The target is a bacterial haem-binding domain-containing protein.

Target sequence: MKWSLITLAVLFVGAQFIRPAKTNPPVEQAKAIGAEAPLPEQVASVFKRACNDCHSNETVWPWYSNVAPASWFVIDHVNHGRSHMNFSEWARYNPREAAELLEEICKEVKGGGMPLNSYLLLHPDAKLSDDDKQTLCDWASAERQRLALRSK

Starting minibinder sequence: SKKLERLKKKRRKLLKEHYKYLYLFFKVLAKIKINMKKGPPAFPSAGAYFRQDDKDEMKLIGIFKITIKQTKANLKVEDEIEKEEKRLA

Predicted structure:
Amino acid sequence: MKWSLITLAVLFVGAQFIRPAKTNPPVEQAKAIGAEAPLPEQVASVFKRACNDCHSNETVWPWYSNVAPASWFVIDHVNHGRSHMNFSEWARYNPREAAELLEEICKEVKGGGMPLNSYLLLHPDAKLSDDDKQTLCDWASAERQRLALRSK
Amino acid sequence: SKKLERLKKKRRKLLKEHYKYLYLFFKVLAKIKINMKKGPPAFPSAGAYFRQDDKDEMKLIGIFKITIKQTKANLKVEDEIEKEEKRLA
Repeated sequence: MKWSLITLAVLFVGAQFIRPAKTNPPVEQAKAIGAEAPLPEQVASVFKRACNDCHSNETVWPWYSNVAPASWFVIDHVNHGRSHMNFSEWARYNPREAAELLEEICKEVKGGGMPLNSYLLLHPDAKLSDDDKQTLCDWASAERQRLALRSK
Repeated sequence: SKKLERLKKKRRKLLKEHYKYLYLFFKVLAKIKINMKKGPPAFPSAGAYFRQDDKDEMKLIGIFKITIKQTKANLKVEDEIEKEEKRLA
């Protein structure tokens, strides 16, 4: 027992020296989602509560983002989330790409794939009601239609 | 003493189980780290990647909770052994 605790303590202390960077790149609102067509209030609330920590450049870094190994997971989730889909850099996507991402948003939310269960464990206010999900999907469908008309 | 022998047998059994779950914890952790380094595949397969990673992270949390319970149990048995050894001295 004593040696198991000493080994865990040494590993825990050593792990604190692996410190991935935490960055919030600059946000230009003209390039962010909602710049051309403002987000409805409920949709904006959902993004702030459930999406923007991992899918925007405006991450609110929790206290455990400073303590390994939790920090490794949080920072990797943010990096991969931004790489996959970034609401702060929405202008980067052409209308076809944006339409595909909007479809993915609704699919993942309705299917329960997002927000991740590990995120919800520490952020219970990110849990989406059925009304939240429907509102988000209705908005995504309307935005896809708007993009289709614009791309003509 | 017969009581002391039972307590030492219990300690050995609890320690064996504890090391089993410590091994499992680090095995799952290594899997998560390897998969994180690869990153998600290109759309449309990215959703499955994130879901599997989330499932593995929830498994890791579950294993960690088990190891905490085992540590508490092991410390209690160590205290009981220490008390019985002192009584017999």

All structures and outcomes described here are computed predictions rather than experimental measurements.

## Design 1: L22G

L22G, in the binder's first helix, is predicted to bind worse than the starting design, which serves as the reference until a variant improves on it. The leucine rests against target L8, whereas the glycine variant has no reliable predicted placement. Glycine removes a hydrophobic side chain and tends to loosen helices, and either effect could contribute.

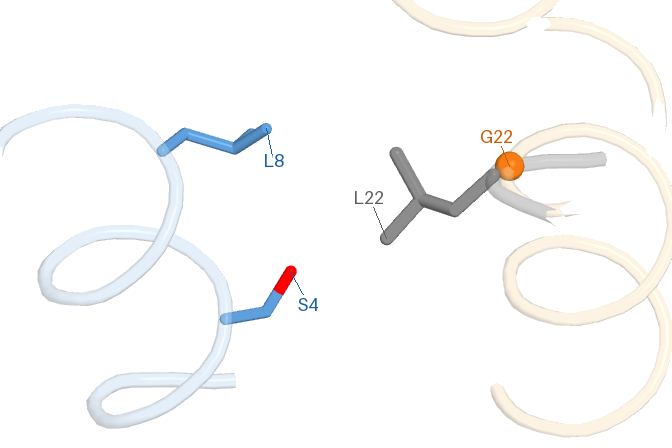
L22G overlaid on the reference pose, with the old side chain in gray, the new residue in orange and target S4 and L8 in blue. Dashes in these pictures mark polar contacts in a single prediction; a bond that most other predictions lack is treated as absent in the text.

## Design 2: A89E

A89E, at the binder's C-terminus, leaves predicted binding essentially unchanged. Neither residue keeps a steady contact with the target, so the added charge probably sits in solvent. The reference keeps alanine.

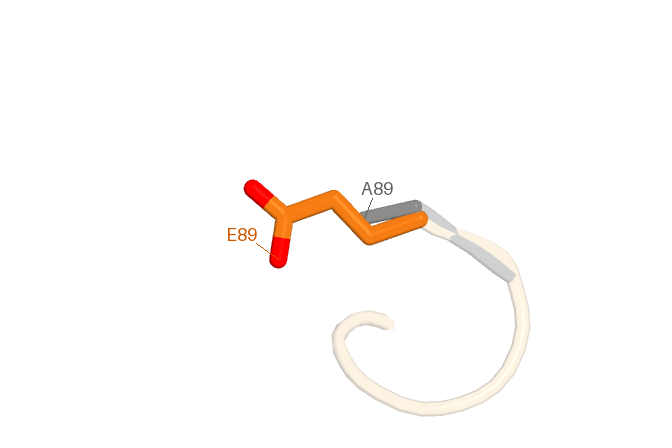
A89E, with no target residue near enough to draw.

## Design 3: N74I

N74I, in the second helix, comes out about level in the prediction and is not kept. Both the polar asparagine and the hydrophobic isoleucine lie against target M1, suggesting that this contact gains little from extra hydrophobicity.

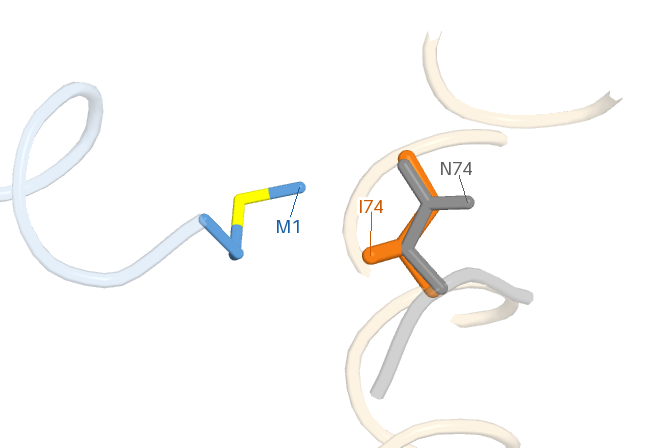
N74I beside target M1.

## Design 4: R51T

R51T, in the second helix, is predicted to impair binding and is set aside. The arginine forms a salt bridge with target E108; with threonine, the binder's placement becomes uncertain. A short, neutral side chain cannot replace that charge pair, which probably explains the loss.

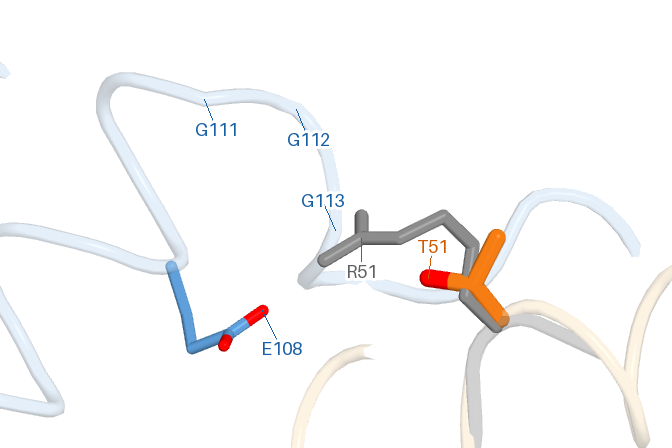
R51T with target E108, G111, G112 and G113.

## Design 5: D54N

Predicted binding is weaker with D54N, in the second helix, so aspartate stays. It sits against target L116 and N117 and hydrogen-bonds to target N117 and S118, including their backbone. The variant yields no dependable pose. Asparagine is similar in size, so the likely cost is losing the charge and exchanging an acceptor oxygen for a donor group.

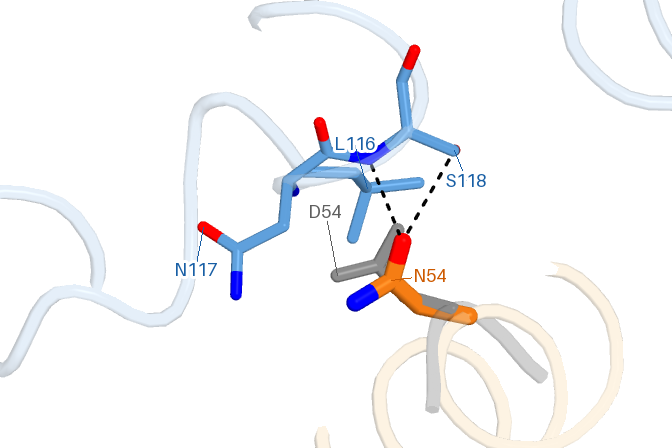
D54N with target L116, N117 and S118.

## Design 6: A46K

A46K, in the second helix, brings a predicted loss and is dropped. Alanine only grazes target H84 and E104, and the lysine variant cannot be placed with confidence. Lysine might in principle pair with that glutamate, but its long side chain may crowd the site.

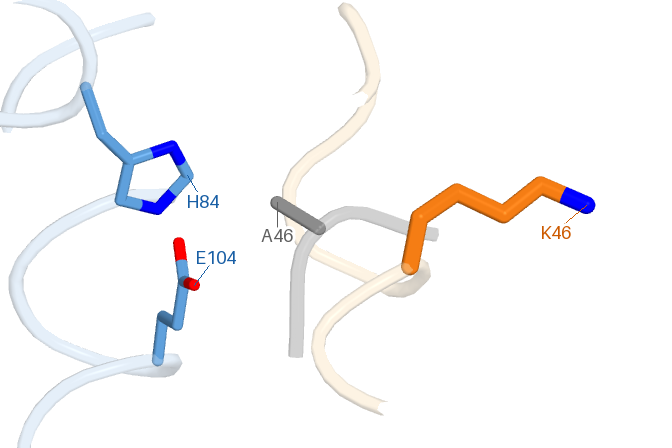
A46K near target H84 and E104.

## Design 7: L29W

L29W, in the first helix, makes no clear difference to predicted binding and is not adopted. Leucine contacts target F73, while tryptophan meets target P69 and W72 instead. Binder L22 and F26 also lose contact with target L8, so the larger ring may simply trade one patch of packing for another.

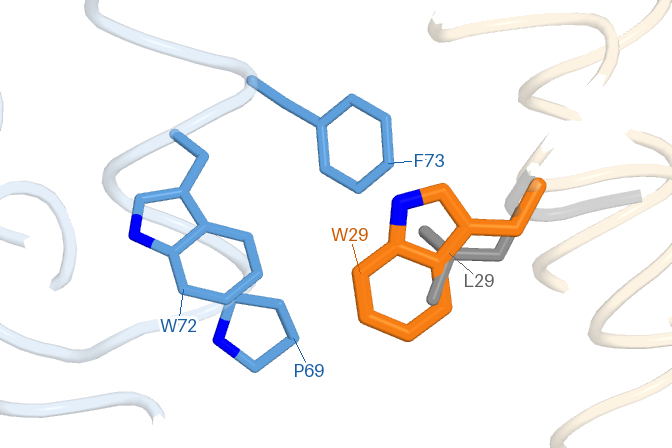
L29W with target P69, W72 and F73.

## Design 8: Q70N

Q70N, in the second helix, is predicted to bind better and becomes the reference. Glutamine brushes target M1, while the shorter asparagine has no steady target contact. Elsewhere, binder H18 gains packing against target S4 and L8, and binder Y19 hydrogen-bonds to target T7. Binder L15 leaves target M1, and binder L22 and F26 leave target L8. The benefit may be indirect, as these mixed changes do not clearly explain it.

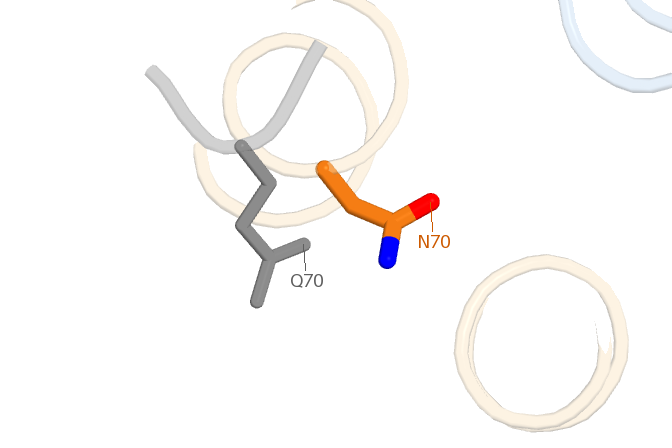
Q70N, with no target residue close enough to show.

## Design 9: L75G

L75G, in the second helix, causes a large predicted loss against the new reference and is discarded. Leucine packs against target K2 and L5, and with glycine no reliable pose emerges. Lost hydrophobic contact and a more flexible helix are both plausible causes.

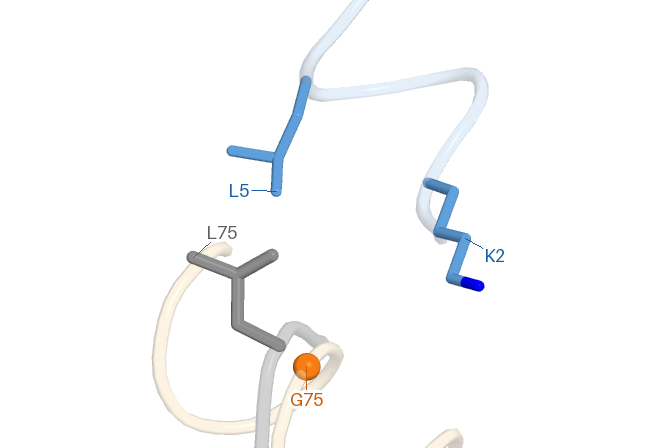
L75G with target K2 and L5.

## Design 10: L75V

L75V, at the same position, comes out behind in the prediction, so leucine stays. Valine still reaches target K2 and L5, and binder D79 gains a salt bridge to that lysine. However, binder Y19 loses its packing with target T7, and binder E78 its hydrogen bond to the backbone of target M1. The milder loss than with glycine suggests that a shorter hydrophobic side chain does part of leucine's job.

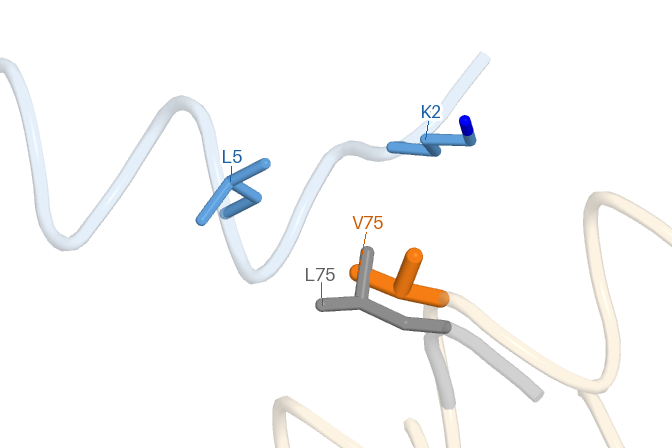
L75V with target K2 and L5.

## Design 11: T71G

With T71G, in the second helix, predicted binding is far weaker, and threonine is retained. It nestles against target S4, L5 and L8, while the glycine variant has no trustworthy placement. Removing the side chain probably leaves a gap against this target helix and may destabilize the binder's own.

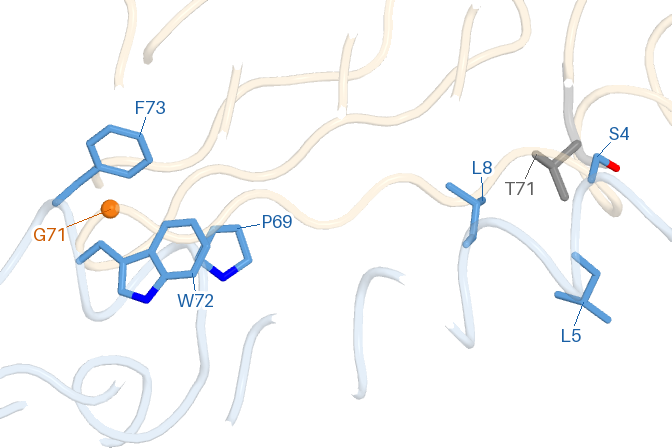
T71G overlaid on the reference pose, with target S4, L5, L8, P69, W72 and F73.

## Design 12: M36Q

M36Q, in the first helix, is predicted to bind about as well as the reference and is not kept. Methionine packs against target F73, D76 and H80. Glutamine packs only against D76 but also hydrogen-bonds to it, and the backbone hydrogen bond to target H80 persists. Binder E57 loses its hydrogen bond to target S118, and binder E78 its contact with target K2. The new polar interaction may offset these losses.

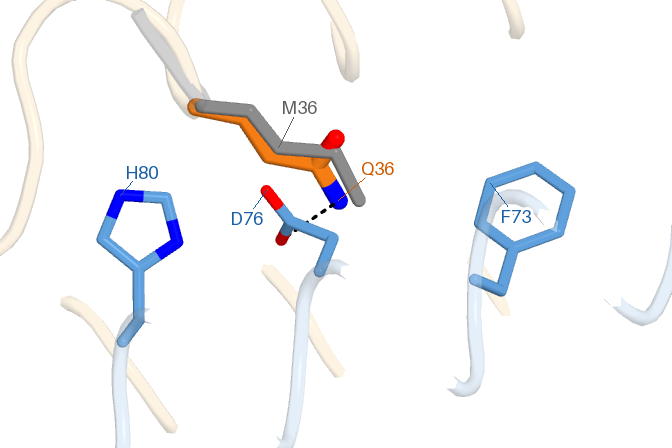
M36Q with target F73, D76 and H80.

## Design 13: D54V

D54V, in the second helix, comes out far behind in the prediction and is rejected. Aspartate hydrogen-bonds to target N117 and S118, which valine's side chain cannot do, and the variant's pose is uncertain. Together with D54N, this suggests that the site needs hydrogen-bond acceptors, preferably a carboxylate.

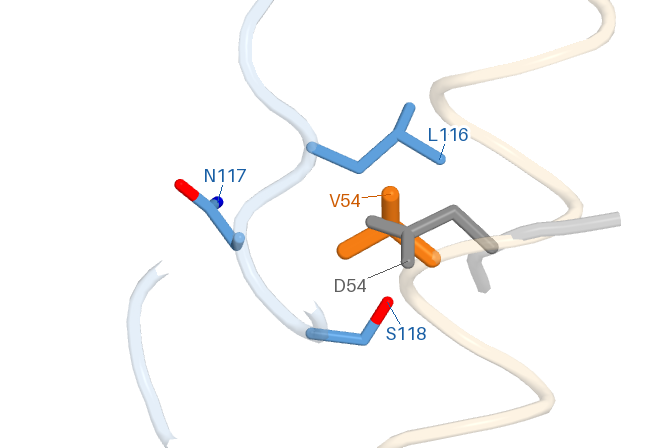
D54V with target L116, N117 and S118.

## Design 14: I32M

I32M, in the first helix, is predicted to bind worse and is not carried forward. Both side chains contact target F73. Binder L15 and H18 gain contact with target M1, and H18 exchanges packing against target L8 for a hydrogen bond to target S4. Binder Y19 loses its hold on target T7. Flexible methionine may fit the aromatic ring less snugly, but the contacts do not settle the cause.

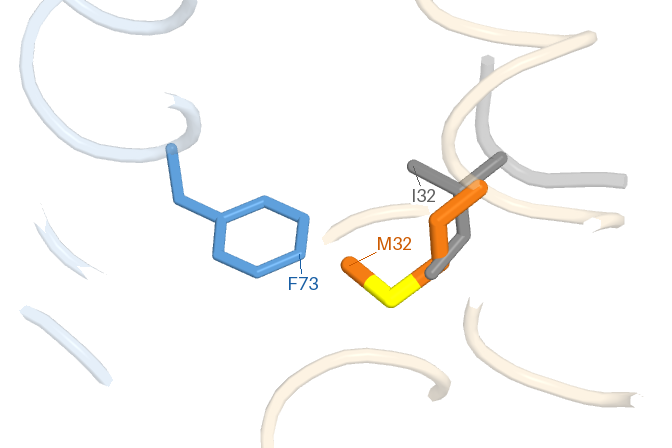
I32M beside target F73.

## Design 15: G39S

G39S, in the loop between the binder's helices, is about neutral in the prediction, and the reference stands. Glycine skims target H80, while serine makes no lasting contact. Binder L15, H18 and Y19 rearrange as they do with I32M, so that rearrangement alone is unlikely to explain the previous loss.

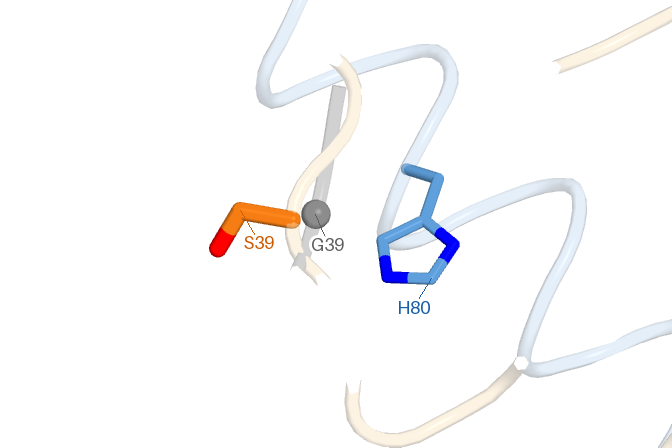
G39S near target H80.

## Design 16: D53Q

D53Q, in the second helix, is predicted to improve binding and joins Q70N in the reference. Aspartate hydrogen-bonds to target H77, whereas glutamine only just reaches it. The pose shifts, and binder L15, H18 and Y19 again rearrange in the same way. A longer, neutral side chain may let the binder settle more favorably, though the local contacts do not account for the gain.

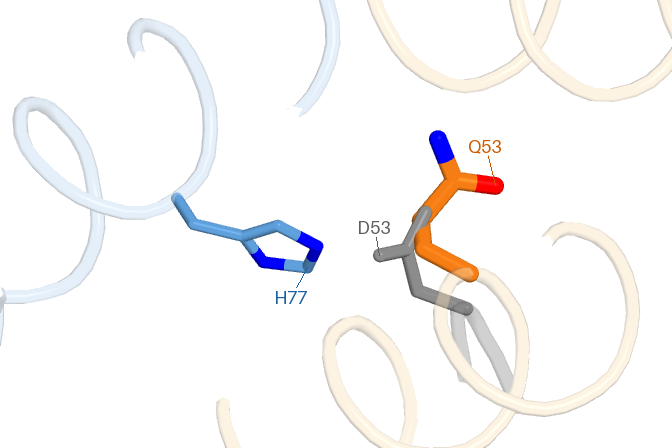
D53Q beside target H77.

## Design 17: F50A

F50A, in the second helix, gives a predicted gain over the updated reference and is kept. Phenylalanine lies against target H80 and M114, while alanine contacts target L116. The ring may be too bulky here, and small, helix-favoring alanine may allow a closer fit.

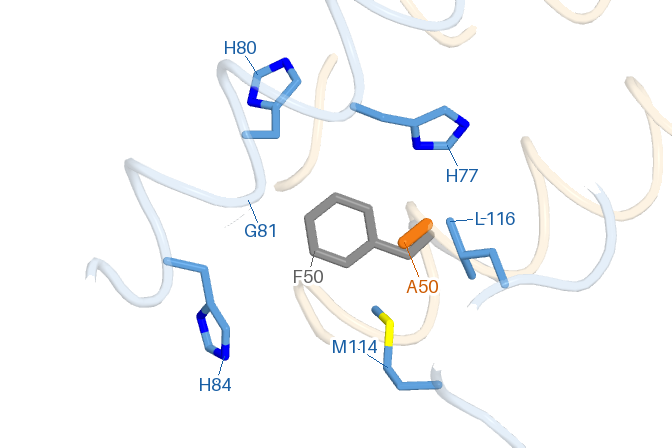
F50A with target H77, H80, G81, H84, M114 and L116.

## The resulting binder

The best design overall is design 17, which combines Q70N, D53Q and F50A. It is predicted to bind far better than the start, with a confidently modelled interface.

Final sequence: SKKLERLKKKRRKLLKEHYKYLYLFFKVLAKIKINMKKGPPAFPSAGAYARQQDKDEMKLIGIFKITIKNTKANLKVEDEIEKEEKRLA

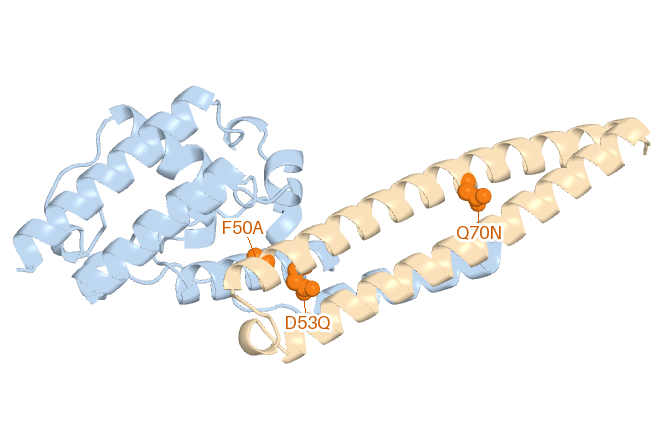
The final complex, with the target in pale blue, the binder in pale orange and the side chains changed by F50A, D53Q and Q70N as orange spheres.

## What this target wants

The predictions favor polar anchors on the binder's second helix: aspartate at 54 to hydrogen-bond with target N117 and S118, and arginine at 51 to pair with target E108. Nearby, they prefer small side chains at binder positions 46 and 50. Glutamine at 53 and asparagine at 70 are also favored, for less evident reasons.

Along the target's N-terminal stretch, the predictions favor packing from binder L22, T71 and L75. Target F73 is covered by binder L29, I32, M36 and L60. Isoleucine is preferred to methionine at 32, while 29 tolerates tryptophan, 36 tolerates glutamine and 60 is untested.

The predictions argue against glycine at binder positions 22, 71 and 75, valine at 75, lysine at 46, phenylalanine at 50, and removing the charge at 51 or 54.